The starting design was an 81-residue minibinder that laid a face of β-strands mostly against loops of its target, a SecDF P1 head subdomain domain-containing protein from Actinokineospora.

Target sequence (possibly a single domain): MVLTGCQSTVDGGAVREAALEFRPVVVSYPTNALTPGVTSSACPGKAASADKACRQSADLAPAGSTPADPAAQMAALNALDCGGADPLDADPALPLAACDRDGVELFILDKAFLDERHVAEATSGIDPQGVGYVVTLSFTAEGTDIWARHTESHVNERVAFLVDGKVVSAPTIQGAIHGDTTIHGGVNGFTRDEAENLVAALGG

Starting binder: MSEPERKIFWYRSRSPEYPNRYVAASPIARRDDGSLIVRASIFENGNIREETFIVDSEDDILDELREILDDPDLEFVELRR

The two are predicted to dock like this:
């Protein structure tokens, strides 16, 4: 695997690498719809928000004929601390409980199937609907193939796009996608600076 | 157009017809006439959809959502921690 955790330190407002993942959505909840007080020994509360055992246990997602564990899912979601940078250095090969960027929706995600090494180019532009900014990704040849296969076989399912451990967009797949993918930035959208900074961090 | 202060307003329905309806709304742009473009995420029974609409001020968001959703029992709520 390409080392995606390398951080570039640069002067004043500078370019940094962004950790990018695409993950299937297992289930999600609006932040206000959680069952309060559900915990587990691995997820006793927000102190476990950096713990892989809490946020990335295998039972958060289905495995073969074994269904996900809804109690483990709820405990992991209740342990999330969405108020700042994500404290967990997530393992892409494991499920993940994650916040969206704005703290509006909480996700249980399966393992990552695309990451920043599959992105060939990123650009920013004005949303075609005329409100705010979007980021458009084009993939490497390998990434294009993975994306096309995933979207072809997962119509009507959601895929989450994560930047630095936070879900930025989680659209429903409408059909096979053989080209570029557009990221809209959730309920708050992207400002111009946010879109441009993401593009810069992805090497665009 | 300009970018307003980023904030999320939460609502839930008290209607027996919509027992699992939650709404998150944010002003995402301010038009030159001072009106706000608002994006809302509407969660209902495990489904999500988005609406975009225009209001004169933040104080008008709830009434506009009640009209769009035909839900007079939609109410502002605080975000749970």
């Amino acid at each position: 695997m390409v080392l995606t955790g390398c951080q570039s330190t640069v002067d004043g407002g500078a370019v940094r690498e962004a950790a990018l993942e695409f993950r299937p959505v297992v289930v999600s909840y609006p932040t206000n719809a959680l069952t309060p007080g559900v915990t587990s020994s691995a997820c006793p509360g927000k102190a476990a928000s950096a713990d892989k055992a809490c946020r990335q246990s295998a039972d958060l997602a289905p495995a073969g004929s074994t269904p996900a564990d809804p109690a483990a899912q709820m405990a992991a979601l209740n342990a999330l601390d969405c108020g700042g940078a994500d404290p967990l250095d997530a393992d892409p090969a494991l499920p993940l409980a994650a916040c969206d960027r704005d703290g509006v929706e909480l996700f249980i995600l399966d393992k990552a199937f695309l990451d920043e090494r599959h992105v060939a180019e990123a650009t920013s532009g004005i949303d075609p609907q005329g409100v705010g900014y979007v980021v458009t990704l084009s993939f490497t040849a390998e990434g294009t193939d993975i994306w096309a296969r995933h979207t072809e076989s997962h119509v009507n399912e959601r895929v989450a796009f994560l930047v630095d451990g936070k879900v930025v967009s989680a659209p429903t797949i409408q059909g096979a996608i053989h080209g570029d993918t557009t990221i809209h930035g959730g309920v708050n959208g992207f400002t111009r600076d946010e879109a441009e900074n993401l593009v810069a961090a992805l090497g665009g | 157009m300009s970018e307003p202060e980023r904030k999320i307003f939460w609502y839930r329905s008290r209607s027996p017809e919509y027992p699992n309806r939650y709404v998150a709304a944010s002003p995402i742009a301010r038009r030159d006439d001072g009106s706000l473009i608002v994006r809302a995420s509407i969660f209902e029974n495990g489904n999500i959809r988005e609406e975009t609409f225009i209001v004169d001020s933040e104080d008008d968001i709830l009434d506009e959502l009640r009209e769009i959703l035909d839900d007079p029992d939609l109410e502002f709520v605080e975000l749970r921690r």

All structures and outcomes here were computed, and none was measured in an assay.

Binder residues I8, W10, A24 and F43 surrounded target V104, while the rings of binder W10, Y22 and F43 rested on target P30. Binder S26 and R39 hydrogen-bonded to the target's G186–N188 loop, binder I28 and I37 met target V131, and binder R6 formed a salt bridge with target E194. Every swap below was made in the binder, on the best design so far, called the parent sequence.

## Variant 1

Versus the parent sequence, F43V+R81Q was predicted to be a far weaker binder. Binder F43 had lain against target P30, V104 and E105, whereas R81 had no steady contact. The variant could not be placed reliably. Loss of the ring was the likelier cause, although the swaps were not separated.

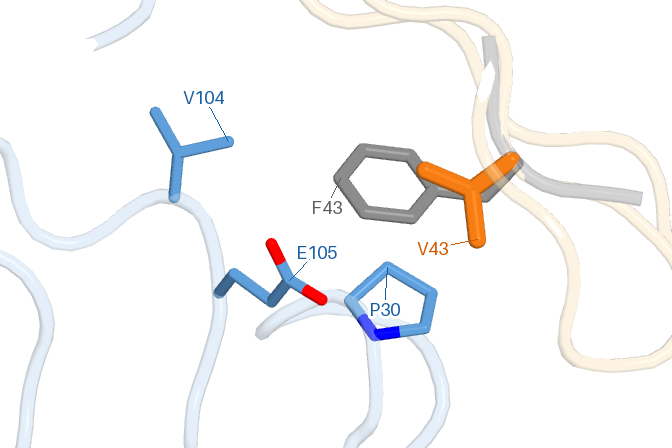
F43V overlaid on the parent pose, with the old side chain gray, the new one orange and target P30, V104 and E105 blue. The close-ups each come from a single predicted structure, whose polar contacts are dashed; only those that persist from model to model count as bonds in the text.

## Variant 2

For this binder, R6K+F43L greatly hindered predicted binding, and no dependable pose emerged. Lysine kept the charge that had paired with target E194, and leucine kept a nonpolar side chain for target P30 and V104. Charge and hydrophobicity alone therefore seemed insufficient at one or both positions.

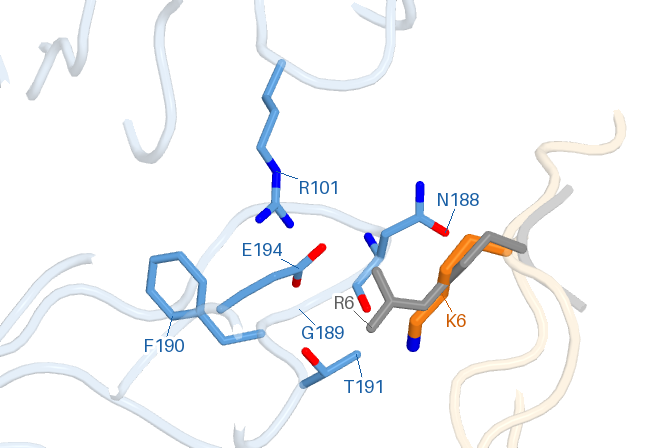
R6K overlaid on the parent pose, near target R101, N188 and E194.

## Variant 3

Carrying W10F, the binder was predicted to bind about as well as the parent sequence, which was retained. Tryptophan had covered target P30, T31, N32 and V104; phenylalanine kept only V104, while binder R6 gained contact with target T191. A smaller nonpolar ring apparently sufficed.

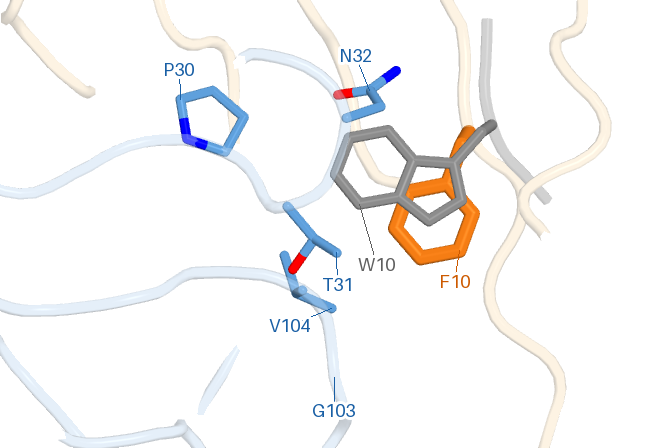
W10F beside target P30, T31, N32 and V104.

## Variant 4

The M1E+R6W variant was computed to be destabilizing for binding, and its placement was uncertain. Binder M1 had no regular partner, but R6 had touched target N188 and paired with E194. Tryptophan cannot form that salt bridge, which may have contributed.

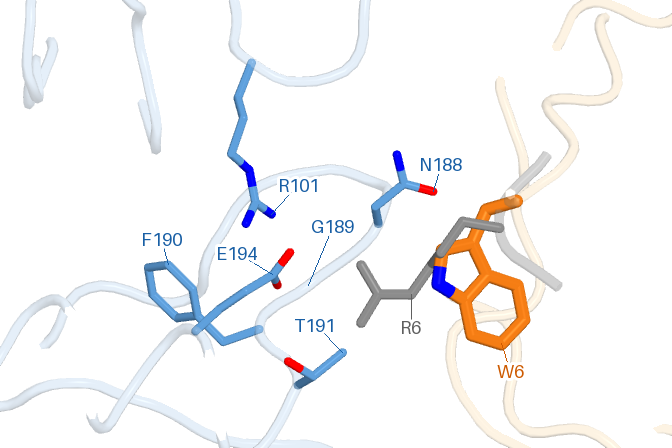
R6W near target R101, N188 and E194.

## Variant 5

With A24M+I48L, predicted binding weakened sharply, leaving no trustworthy pose. Binder A24 had sat against target V104, while I48 had only grazed target E105 and R158. Methionine may have crowded a space suited to a methyl group, though I48L could not be excluded.

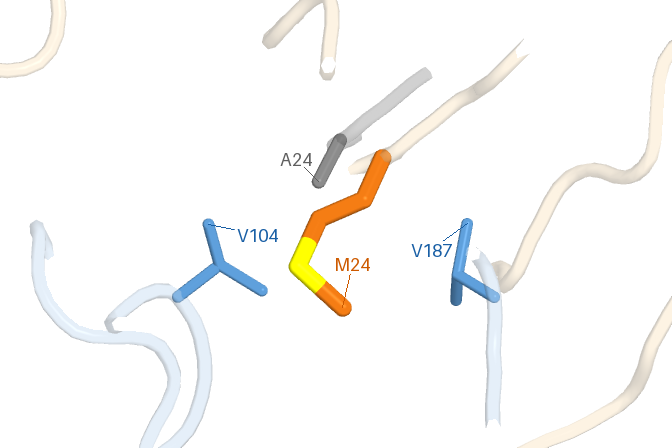
A24M with target V104 and V187.

## Variant 6

The modelled interface for A24L+F43Y was likely worse than that of the parent sequence. Both original residues had touched target V104, and both replacements were larger. Crowding or a poorly accommodated tyrosine hydroxyl was plausible, but the pose was too uncertain to distinguish them.

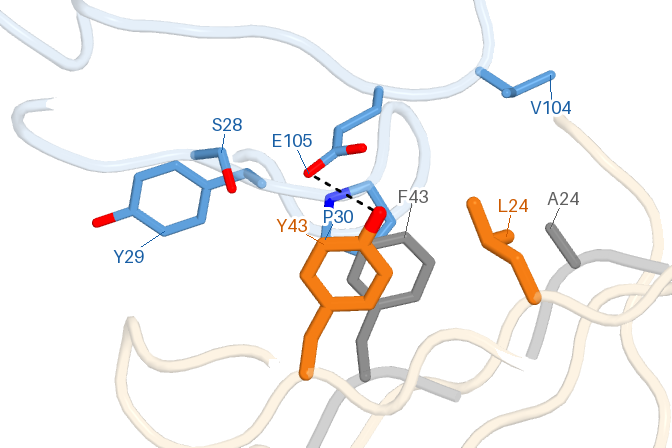
A24L and F43Y near target Y29, P30, V104 and E105.

## Variant 7

Versus the parent sequence, I37V+I48A was predicted to be the stronger binder, and both swaps were carried forward. Binder V37 preserved the contact with target V131. Where I48 had brushed target E105 and R158, A48 hydrogen-bonded through its backbone to R158. Binder G46 also gained a backbone-to-backbone hydrogen bond with target S28, and binder M1 reached target G130, although binder F43 lost target V104. Trimming the side chains may have let the backbones approach more closely.

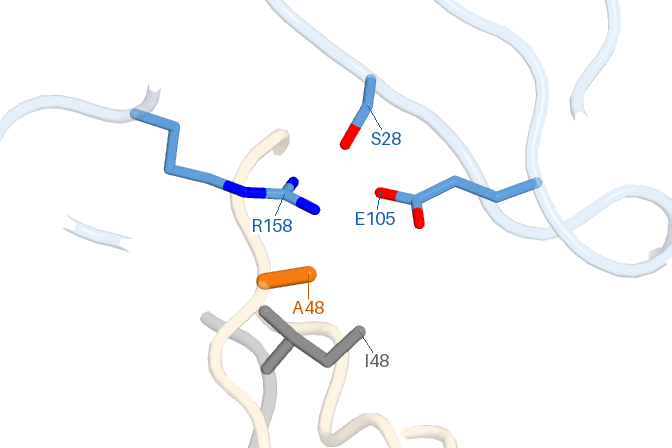
I48A with target S28, E105 and R158.

## Variant 8

For this binder, W10Y severely hindered predicted binding and was dropped. Tryptophan had rested on target P30, N32 and V104; the variant had no reliable placement. Since phenylalanine had been tolerated, albeit in an earlier parent sequence, the added hydroxyl seemed a likelier problem than the smaller ring.

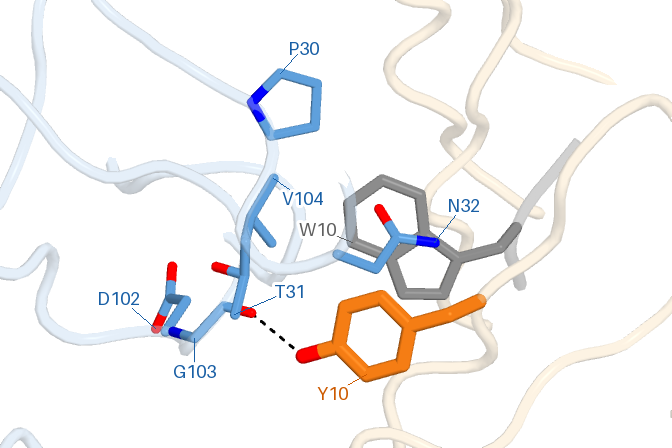
W10Y near target P30, N32 and V104.

## Variant 9

Carrying R6Q+A24G, the binder was predicted to be weaker than the parent sequence. Binder Q6 hydrogen-bonded to the backbone of target N188 but gave up the E194 salt bridge, and binder G24 no longer reached target V104. The pose shifted, separating binder S26 from target V187 and N188, and binder M1 from target G130. Either the missing charge or the missing methyl group could have been responsible.

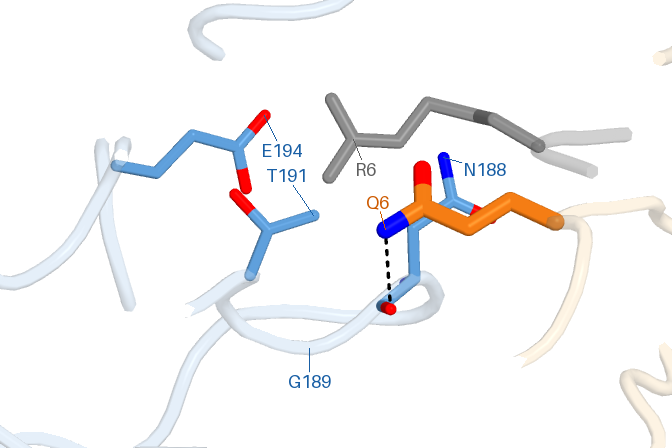
R6Q beside target N188, T191 and E194.

## Variant 10

The S41K variant was computed to be stabilizing for binding and became the parent sequence. Serine had scarcely reached target V187. The longer, positive lysine formed a salt bridge with target E105, which apparently outweighed its proximity to the like-charged target R158. Binder F43 also gained contact with target Y29.

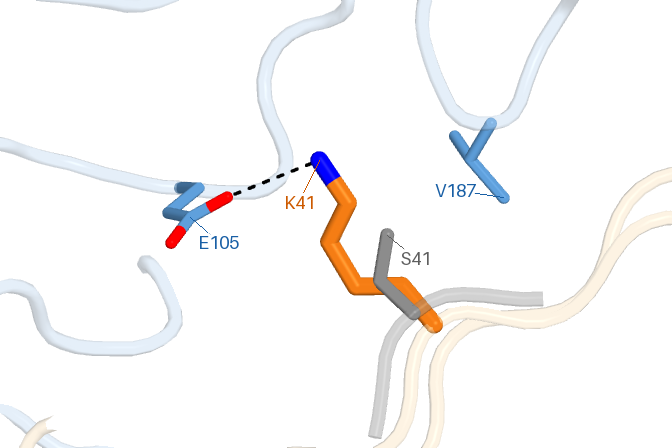
S41K with target E105 and V187.

## Variant 11

With E3T+R80M, predicted binding weakened. Binder E3 had touched target T191 and hydrogen-bonded to the R192 backbone; threonine did neither. Binder M80 traded arginine's hydrogen bond to target T31 for glancing contact with target D102–V104. The binder-to-target pairs R6–E194, S26–V187 and G46–S28 also disappeared, suggesting a disturbance beyond the swapped sites.

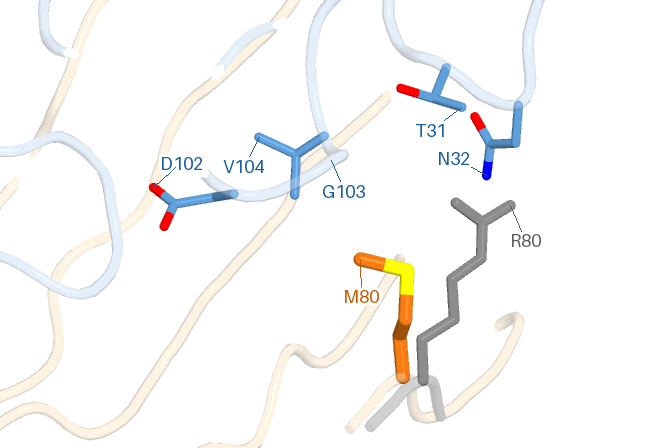
R80M near target T31, N32 and D102–V104.

## Variant 12

The modelled interface for E3T+I54V+R80M was likely far worse than that of the parent sequence. The original contacts of binder positions 3 and 80 were again lost. Binder R6 also left target N188 and E194, and binder R39 lost its hydrogen bond to target G186. Neither residue at position 54 had a steady target contact, so any added cost was presumably indirect, perhaps through the binder's own packing.

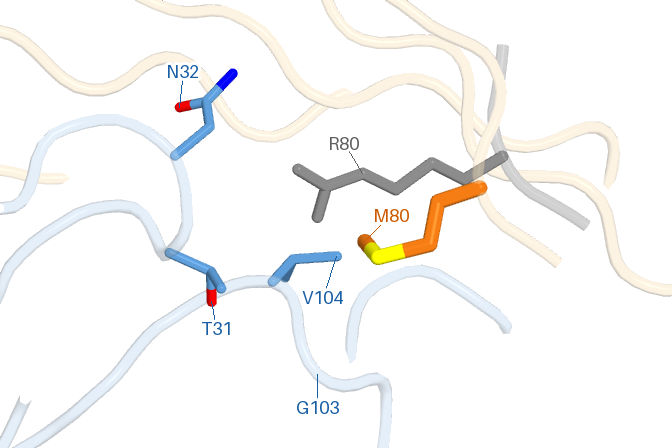
R80M beside target T31, N32, G103 and V104.

## Variant 13

Versus the parent sequence, N20D+P72E was predicted to be about as good a binder and was not adopted. Neither loop position engaged the target steadily before or after, consistent with the neutral result.

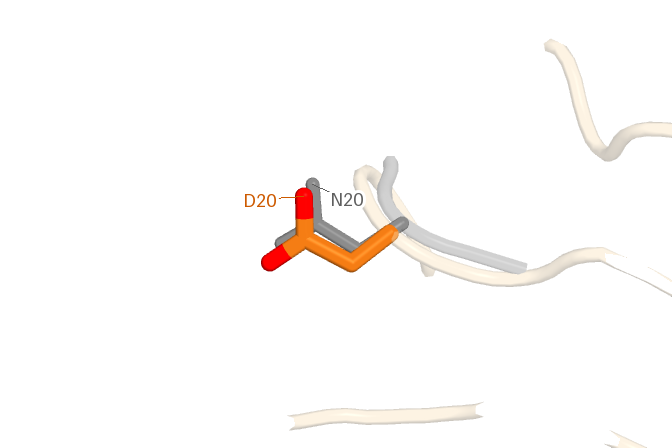
N20D, with no target residue close enough to be drawn.

## Variant 14

For this binder, E50D+I68L+R80M helped predicted binding, and all three swaps were kept. Binder D50 lost glutamate's faint contact with target G185–V187, and helix position 68 stayed off the interface. Binder M80 again gave up the hydrogen bond to target T31, while binder K41 gained packing against target V104. These contacts did not clearly explain the gain, but R80M was evidently acceptable in this combination.

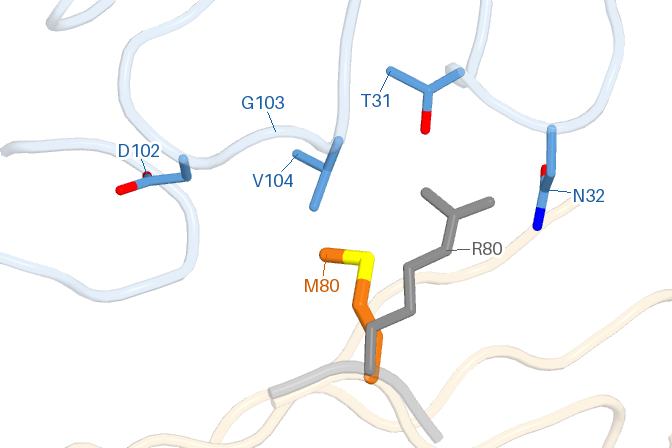
R80M with target T31, N32 and D102–V104.

## Variant 15

Carrying G46A+N47T, the binder was predicted to be stronger than the parent sequence and replaced it. Binder A46 kept the backbone bond to target S28 and added packing against target V27 and Y29. Binder N47 had only skimmed target S28 and R158, whereas T47 hydrogen-bonded to both, pairing backbone to backbone with S28. Threonine's preference for β-strands may have helped align this edge with the target strand.

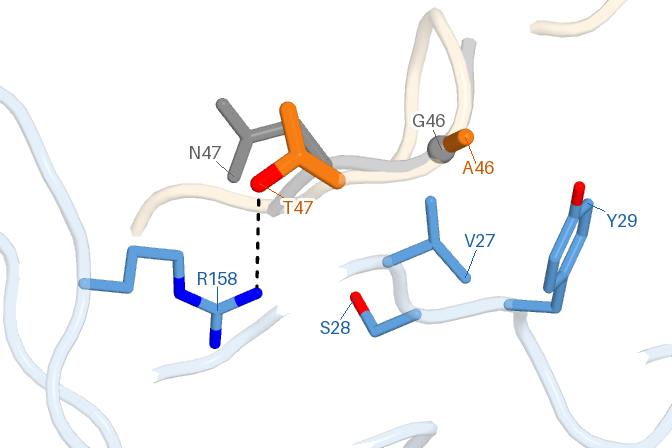
G46A and N47T beside target V27, S28, Y29 and R158.

## Variant 16

The V37I+T47N variant, which restored two starting residues, was computed to be destabilizing for binding. Binder I37 still touched target V131. Binder N47 kept a hydrogen bond to target R158 but lost the backbone pairing with S28, while binder R39 gained a bond to the target H184 backbone. This supported a role for the strand pairing without isolating it.

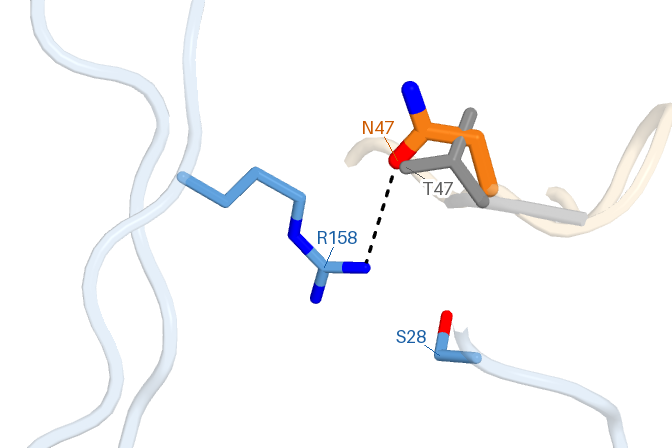
T47N with target S28 and R158.

## Variant 17

With Y22L+A25V+R39Y, predicted binding weakened greatly. Binder L22 retained target P30 but lost N32 and A33, and binder V25 lost alanine's slight contact with target V187. Binder Y39 lay against target G186 and V187 without arginine's hydrogen bond to the G185 backbone. Binder I8 also withdrew from target V187 and N188. With losses on two patches, no single swap could be blamed.

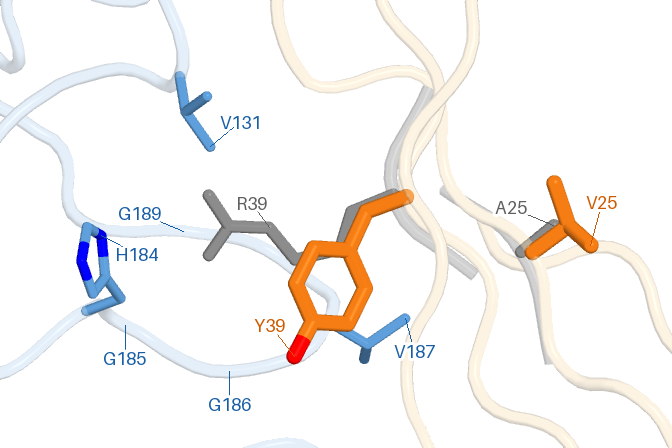
R39Y and A25V near target V131 and H184–V187.

## The final design

The best design was variant 15, which carried I37V+S41K+G46A+N47T+I48A+E50D+I68L+R80M. It had a confidently modelled interface and was predicted to bind far better than the start.

Final binder: MSEPERKIFWYRSRSPEYPNRYVAASPIARRDDGSLVVRAKIFENATARDETFIVDSEDDILDELRELLDDPDLEFVELMR

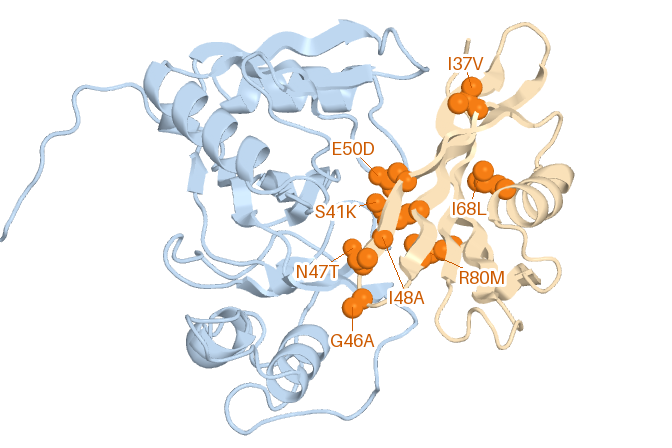
The final complex, with the target pale blue, the binder pale orange and side chains that differ from the start as orange spheres.

The predictions favored a nonpolar core over target P30 and V104, built from binder I8, aromatic rings at 10, 22 and 43, and alanine at 24. Position 10 accepted phenylalanine but fared poorly with tyrosine. Every variant that altered Y22, A24 or F43 was worse, although each also carried other swaps.

Around that core, the predictions favored complementary charge and backbone pairing. Binder K41 opposite target E105 was the only gain traced to a single swap. Compact binder residues A46, T47 and A48 suited the edge facing target V27–Y29 and R158, while binder V37 covered target V131. Along the target's G185–E194 stretch, the preferred designs kept binder E3, R6, S26 and R39 for their hydrogen bonds and salt bridge. The changes to avoid appeared to be resizing position 24, replacing the core rings with aliphatic side chains, and removing these polar anchors.